Engineer: A phenylalanine stands out on one strand of this site, with valines and a leucine nearby and a helix to one side. The target is a GrpE protein homolog from asterids: MKEKALRSYAEMENVMNRTKREAENSKKFAIQNFVKSLLDVADNMERASSVVKESFSKIDESKDTVGAVPLLKTLLEGVEMTDKQLSEVFKKFGVGKYDPTNEEFDPNKHNAVFQVPDPKKAPGMVAVCLKSGYTLHDRIIRPAEVGVTVAMESTKVD

The starting binder is a nanobody, numbered sequentially along its chain: EVQLVESGGGLVQAGESLRLSCAASGSISFAQVAGWYRQPPGKQREGVAAIYKSGTATYAESVKGRFAISKANAKNTVYLQMNSLRPEDTAVYYCKVYIFGKSYWGQGTQVTVSS

Here is the predicted structure of the unmutated complex.
Amino acid sequence: MKEKALRSYAEMENVMNRTKREAENSKKFAIQNFVKSLLDVADNMERASSVVKESFSKIDESKDTVGAVPLLKTLLEGVEMTDKQLSEVFKKFGVGKYDPTNEEFDPNKHNAVFQVPDPKKAPGMVAVCLKSGYTLHDRIIRPAEVGVTVAMESTKVD
Amino acid sequence: EVQLVESGGGLVQAGESLRLSCAASGSISFAQVAGWYRQPPGKQREGVAAIYKSGTATYAESVKGRFAISKANAKNTVYLQMNSLRPEDTAVYYCKVYIFGKSYWGQGTQVTVSS
Repeated sequence: MKEKALRSYAEMENVMNRTKREAENSKKFAIQNFVKSLLDVADNMERASSVVKESFSKIDESKDTVGAVPLLKTLLEGVEMTDKQLSEVFKKFGVGKYDPTNEEFDPNKHNAVFQVPDPKKAPGMVAVCLKSGYTLHDRIIRPAEVGVTVAMESTKVD
Repeated sequence: EVQLVESGGGLVQAGESLRLSCAASGSISFAQVAGWYRQPPGKQREGVAAIYKSGTATYAESVKGRFAISKANAKNTVYLQMNSLRPEDTAVYYCKVYIFGKSYWGQGTQVTVSS
């Protein structure tokens, strides 16, 4: 009779521990949909920074007669600081960003949206990251969108 | 939404040239990558050439030195210059562009190279 009571107590303890873990995981991932909604904002910040840097490098500063270049530099610094702050907030809440360029393609982490014919690279490699992947803790919440190298186009197609 | 329309396909003799055009309904200056694919009769679609935003181009080995991909941002058009055409180049050619987080395909244009 003590053996049956001890077994029932052990079973109850196992249920309680599993319930605690499930509650902890629910808290851990509660922000998932909110973070997913912010990922396009993060992409747009990164894109804006990149576009401005590229465009600014083409401006002839000696032709700036109205003081536009200093204003653009200040704006670019603000955009870069905002992008960095967003990344730091993401890290604080367990959101990780990954760029799998030059890694092997992994269908669990990557979405192949473009095939790049590059015979100098092994097939099934990530040639370019088109859209960064994101994790929340150890869960992938958005796979990276990538261009992958494919097997050499068929030279045997005759 | 961006629409892509290919043109310039047709029937040609081996050794001749064709230039394919892919006209986009919107700006392609921000396209991260654009490319040309082809689907030979009874075969799977295969990559032919790609051009990155930087202007760097890559080519399948079977077309390297004969084909040239380019883009004209002012005309929102991607080009494929195809020289020294061979019968094995016969396929439906498709344009693909990745821009603003999305991929877009054209409808395809037929290229037929007779011997």

Where does it sit?

Analyst: Its CDR1, CDR3 and framework meet that phenylalanine, the target's Phe114, and its neighbors. CDR2 reaches the target loop around Pro117, while the binder's Phe30 and Phe100 face the helix bearing Arg47 and Val51. Every structure and outcome here is computed, and none is measured.

Engineer: The first step is Y59W+S103A. Tyr59 in CDR2 grazes the target's Pro117 and Pro119, and Ser103 in CDR3 brushes its Val113. What happens?

Analyst: The pair is computed to be favorable and is kept. Trp59 makes a backbone-to-backbone hydrogen bond with Pro117, while Ala103 remains peripheral. The binder's Thr58 gains contact with target Asp118, its Tyr98 meets Phe114, and its Lys64 no longer sits near the like-charged target Lys120. Better seating of CDR2 may explain the gain, though neither mutation is isolated.

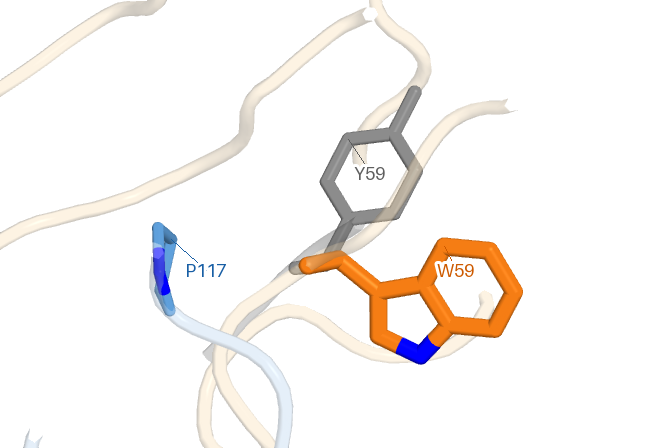
Y59W is shown beside Pro117, with the old side chain gray, the new one orange and target residues blue. Each close-up shows one of several predicted models, with close polar atoms joined by dashes; a bond that most other predictions lack is treated as absent in the text.

Engineer: How about F30L+Y52L? Phe30 in CDR1 rests on the target's Val51, and Tyr52 in CDR2 on its Val128.

Analyst: Predicted affinity falls sharply, and the pair is dropped. No reliable binding arrangement emerges, so there are no new contacts to read. Losing both rings may remove too much support, but either mutation could be responsible.

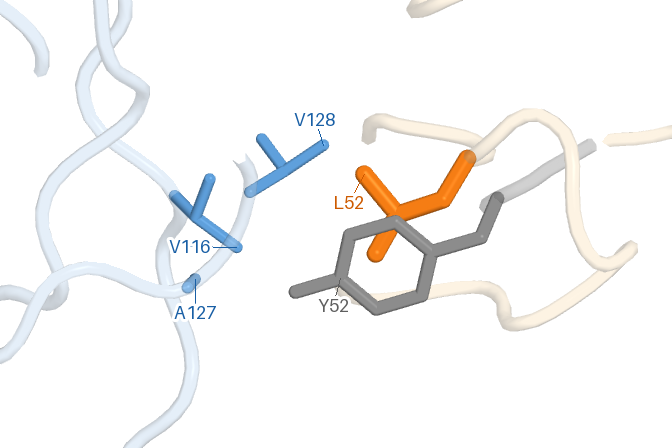
Y52L is shown with target Val116, Ala127 and Val128.

Engineer: Take Y98M. Tyr98 in CDR3 lies against the target's Val113, Phe114 and Leu130, and hydrogen-bonds to its Glu145.

Analyst: That is inferior by the score, so tyrosine stays. Met98 still reaches Phe114 and Leu130 but gives up Val113 and the hydrogen bond, and the binder's Val33 loses Leu130. Methionine probably replaces only part of the ring's broad surface, and it has no hydroxyl.

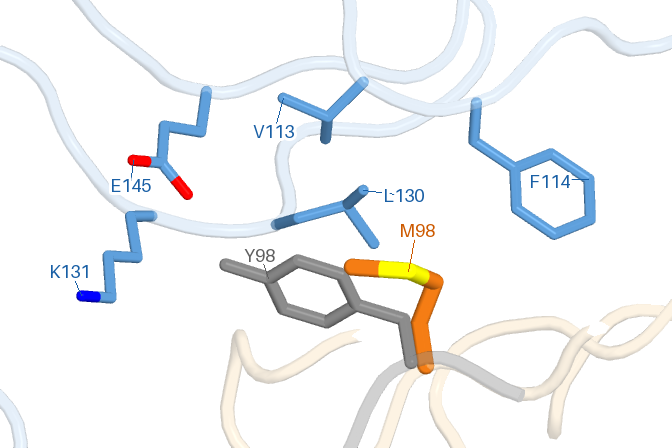
Y98M is shown among target Val113, Phe114, Leu130 and Glu145.

Engineer: What does V33I do? Val33 in CDR1 touches the target's Phe114 and Leu130.

Analyst: It outperforms the best design so far in silico and is carried forward. Ile33 has the same partners. Its extra carbon likely fills this hydrophobic patch more snugly while preserving valine's branching near the backbone.

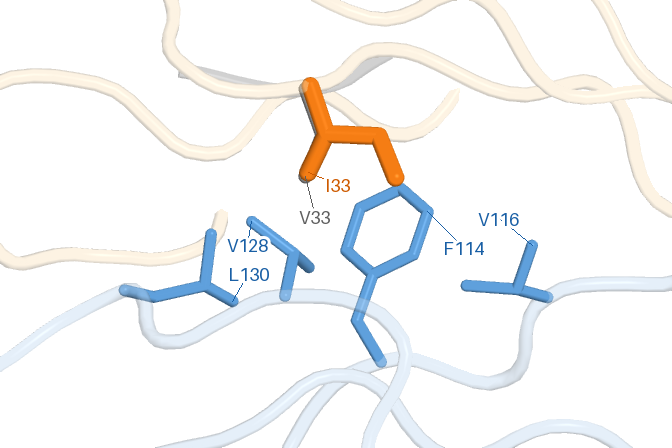
V33I is shown with target Phe114, Val116, Val128 and Leu130.

Engineer: And I33H+Y98V? Ile33 sits on the target's Phe114 and Leu130, which Tyr98 also covers, along with Val113 and Glu145.

Analyst: The combination is computed to be strongly unfavorable and is discarded. The binder has no trustworthy placement. Plausibly, a polar histidine suits the greasy patch poorly and valine is too short to cover it, but their effects cannot be separated.

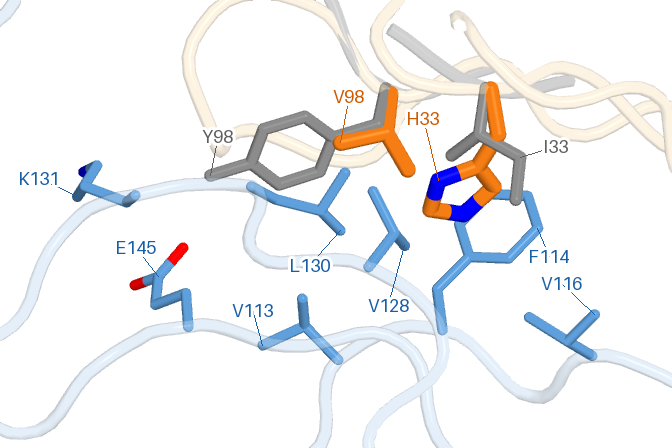
I33H+Y98V is overlaid on the earlier pose, near target Val113, Phe114, Leu130 and Glu145.

Engineer: Then consider Y98T alone, replacing the ring that spans the target's Val113, Phe114 and Leu130 and bonds to Glu145.

Analyst: Predicted affinity falls steeply, again without a dependable pose, and Tyr98 remains. This time a single mutation suffices. Threonine has a hydroxyl but little reach, and the longer methionine costs less, which suggests that this position needs size and nonpolar surface.

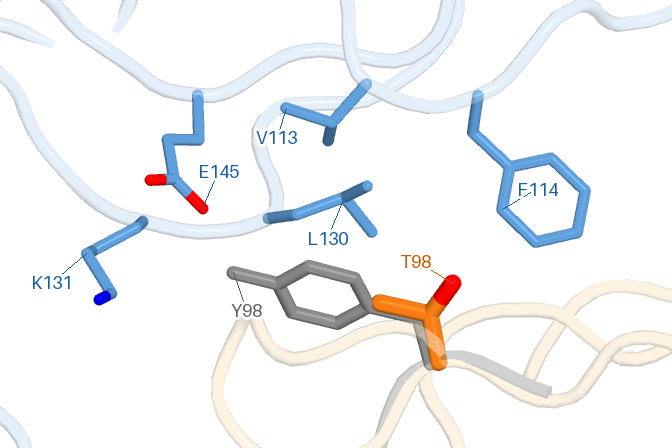
Y98T is overlaid on the earlier pose, near target Val113, Phe114, Leu130 and Glu145.

Engineer: Where does I33L+Y52G land? Ile33 contacts the target's Phe114 and Leu130, and Tyr52 its Val128.

Analyst: It underperforms in silico and is set aside. Leu33 keeps both partners, whereas Gly52 makes no consistent contact. A new backbone hydrogen bond from the binder's Gly47 to target Gln115 does not compensate. The missing ring is the more visible loss, although leucine's different shape may also matter.

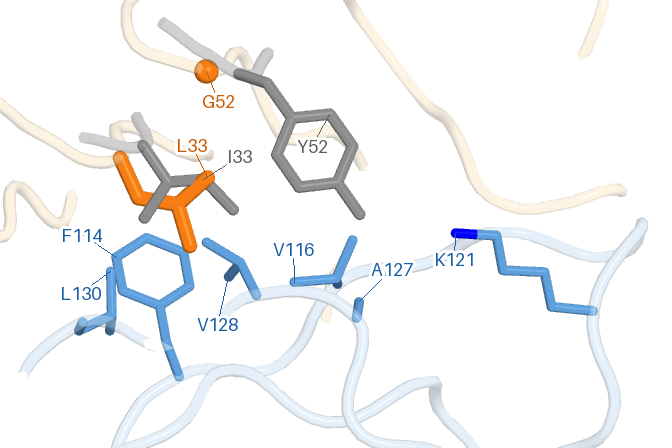
I33L+Y52G is shown with target Phe114, Val116, Val128 and Leu130.

Engineer: What about T58L? Thr58 in CDR2 hydrogen-bonds to the backbone of target Pro117 and leans on Asp118.

Analyst: Predicted affinity is essentially unchanged, and threonine is retained. Leu58 keeps the Asp118 contact but lacks the hydroxyl for the Pro117 bond. The bond between binder Gly47 and target Gln115 reappears, perhaps offsetting that loss in this pose.

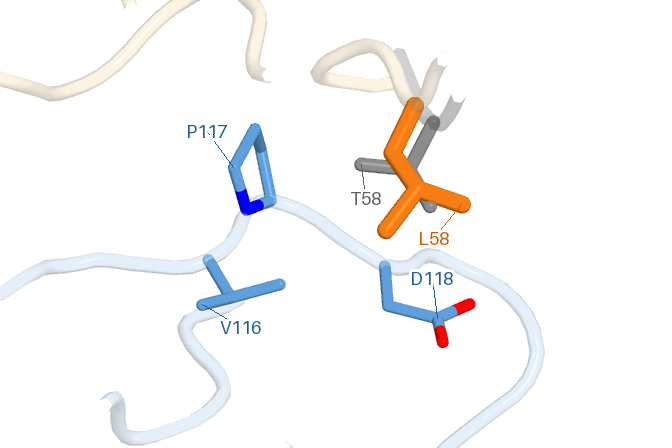
T58L is shown beside target Val116, Pro117 and Asp118.

Engineer: Next is F30L+G35L, both in CDR1. Phe30 rests on the target's Val51, and Gly35 hardly reaches its Phe114.

Analyst: This is superior by the score and becomes the best design so far. The pose shifts. Leu30 lies along the target helix at Ser50, Val51 and Glu54, and Leu35 presses on Phe114. The binder's Ser29 gains a hydrogen bond to Glu54, and its Ile33 trades Leu130 for Val116 and Val128. Its framework Tyr37 lets go of Phe114 and Gln115.

Leu35 probably fills space that glycine leaves empty, while Leu30 fits the helix, but the credit is shared. Leu30 is evidently acceptable here, which casts more suspicion on Y52L in the earlier pairing.

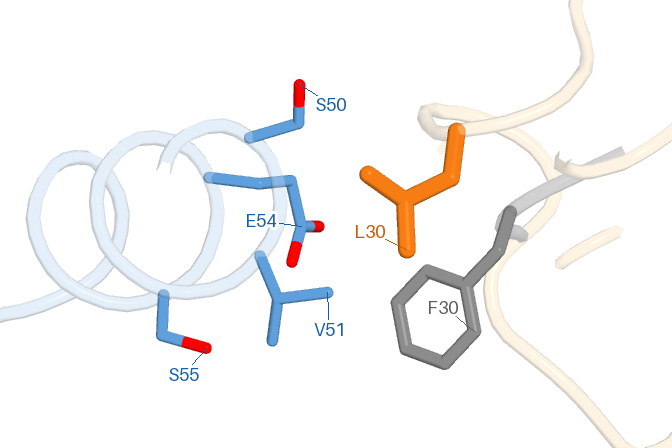
F30L is shown against target Ser50, Val51, Glu54 and Ser55.

Engineer: How does L35F+G101E fare? Leu35 contacts the target's Phe114, and Gly101 in CDR3 skims its Leu130 and Lys131.

Analyst: It is computed to be unfavorable and is not kept. Yet Phe35 touches both Phe114 and Val116, and Glu101 forms a salt bridge with target Arg47. Other contacts appear too, including binder Ser29 with target Lys58, while Leu30 loses target Ser50. The contacts do not explain the decline. Crowding by the ring or the loss of glycine's flexibility might.

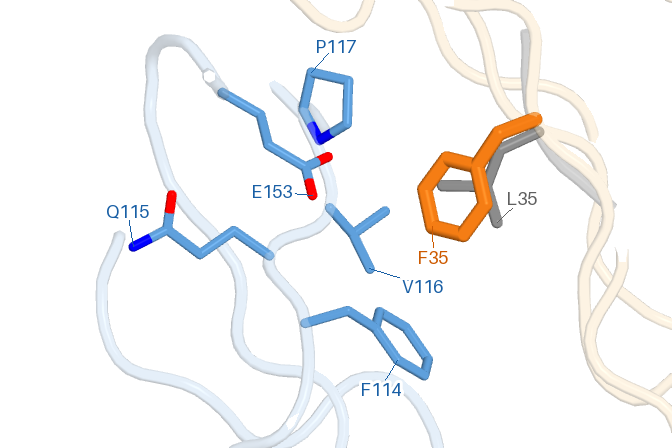
L35F is shown with target Phe114, Gln115, Val116 and Pro117.

Engineer: Back at position 58, what does T58I do? Thr58 now hydrogen-bonds to the target's Asp118 as well as the Pro117 backbone, and still leans on Asp118.

Analyst: It underperforms badly in silico, so Thr58 stays. Ile58 touches Asp118 but makes neither bond. The hydroxyl may matter more in the shifted pose, where it has an added partner. That would fit leucine's earlier neutrality, though the two replacements also differ in shape.

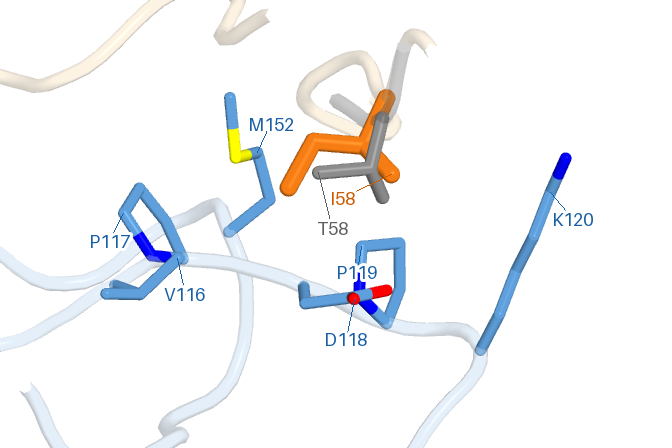
T58I is shown along target Val116, Pro117, Asp118 and Lys120.

Engineer: Consider S29V+G101L. Ser29 in CDR1 touches and hydrogen-bonds to the target's Glu54, and Gly101 sits at the fringe of its Leu130 and Lys131.

Analyst: The pair is far inferior by the score and is left behind. Val29 stays against Glu54 without the bond. Leu101 now packs against Leu130 and Lys131, but the binder's Phe100 loses target Ser50. A nonpolar group beside a carboxylate may be costly, and a side chain at 101 may disturb CDR3.

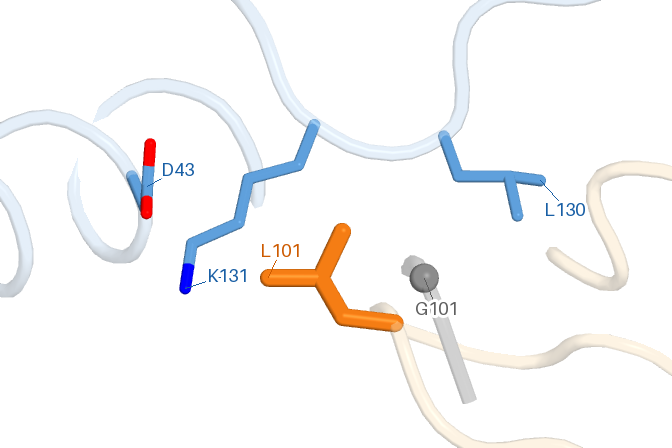
G101L is shown near target Asp43, Leu130 and Lys131.

Engineer: And Y52L+W59Y? Tyr52 now lies on the target's Val116 and Ala127 and hydrogen-bonds to its Asp118. Trp59 only grazes Pro117 and Pro119.

Analyst: Predicted affinity falls a long way, and both residues stay as they are. Leu52 contacts only Val128, Tyr59 merely brushes the loop, and the binder's Thr58 also loses its bond to Asp118. Tyrosine's ring and hydroxyl seem suited to this partly polar surface. Every variant lacking Tyr52 does worse, although each carries a second mutation.

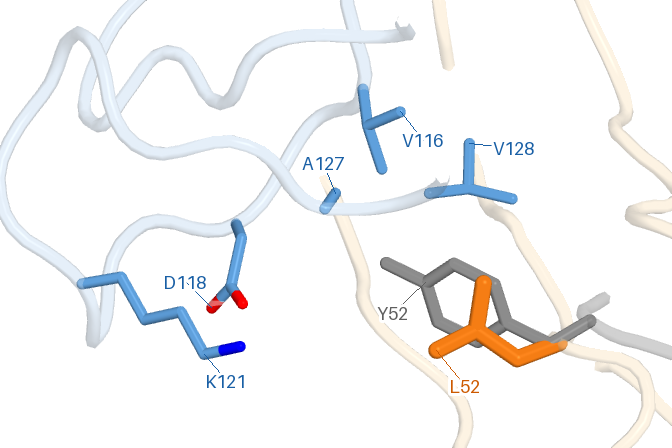
Y52L is shown with target Val116, Asp118, Ala127 and Val128.

Engineer: What comes of A57Y+F100W? Ala57 in CDR2 bonds through its backbone to the target's Lys120, and Phe100 in CDR3 covers its Arg47, Ser50 and Val51.

Analyst: The variant underperforms in silico and is not adopted. Tyr57 simply keeps the backbone bond. Trp100 retains Arg47 and Val51 and adds a backbone hydrogen bond to Arg47, but loses Ser50. The binder's Leu30 loses Ser50 and Glu54, and its Ser29 stops bonding to Glu54. The larger ring may nudge CDR1 off the helix, though Tyr57 could contribute.

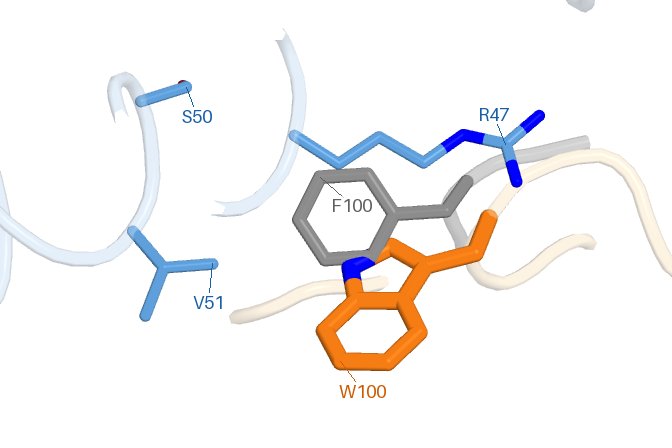
F100W is shown against target Arg47, Ser50 and Val51.

Engineer: How about S29H+W59M? Ser29 has its hydrogen bond to the target's Glu54, and Trp59 lightly touches its Pro117 and Pro119.

Analyst: That is inferior by the score, and neither mutation is kept. His29 touches Glu54 without bonding, Met59 remains marginal, and the binder's Leu30 loses target Ser50. As with valine, the missing serine bond is a plausible cause, but not an isolated one.

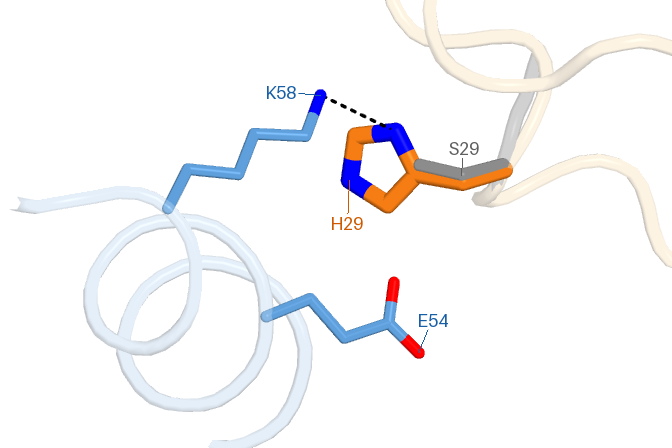
S29H is shown near target Glu54 and Lys58.

Engineer: Which design is best overall?

Analyst: The one carrying F30L+V33I+G35L+Y59W+S103A, which is far superior to the start by the score and has a confidently predicted interface: EVQLVESGGGLVQAGESLRLSCAASGSISLAQIALWYRQPPGKQREGVAAIYKSGTATWAESVKGRFAISKANAKNTVYLQMNSLRPEDTAVYYCKVYIFGKAYWGQGTQVTVSS

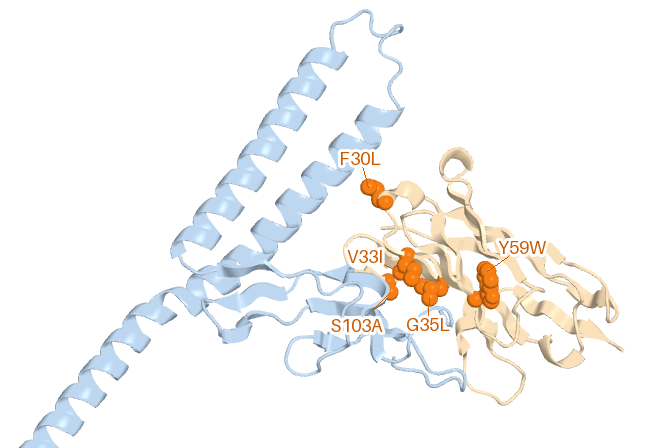
The final complex shows the target in pale blue and the binder in pale orange, with side chains that differ from the start as orange spheres.

Engineer: So what does this target want from a binder?

Analyst: The predictions favor hydrophobic cover over the target's Phe114, Val116, Val128 and Leu130, supplied by the binder's Ile33, Leu35 and Tyr98. The direct evidence is for isoleucine over valine at 33 and a large ring at 98. On the target helix, they favor binder Leu30 and Phe100 around Ser50 and Val51, with the small hydroxyls of Ser27 and Ser29 bonding to Glu54. At the target's Pro117 and Asp118, they favor the hydroxyls of binder Thr58 and Tyr52, with Trp59 alongside.

They disfavor shrinking Tyr98 or placing isoleucine at 58. Less certainly, since these mutations come in pairs, they disfavor replacing Tyr52 or Ser29, enlarging Leu35 or Phe100, and adding a side chain at Gly101. Extra contacts, even a salt bridge, do not by themselves raise predicted affinity.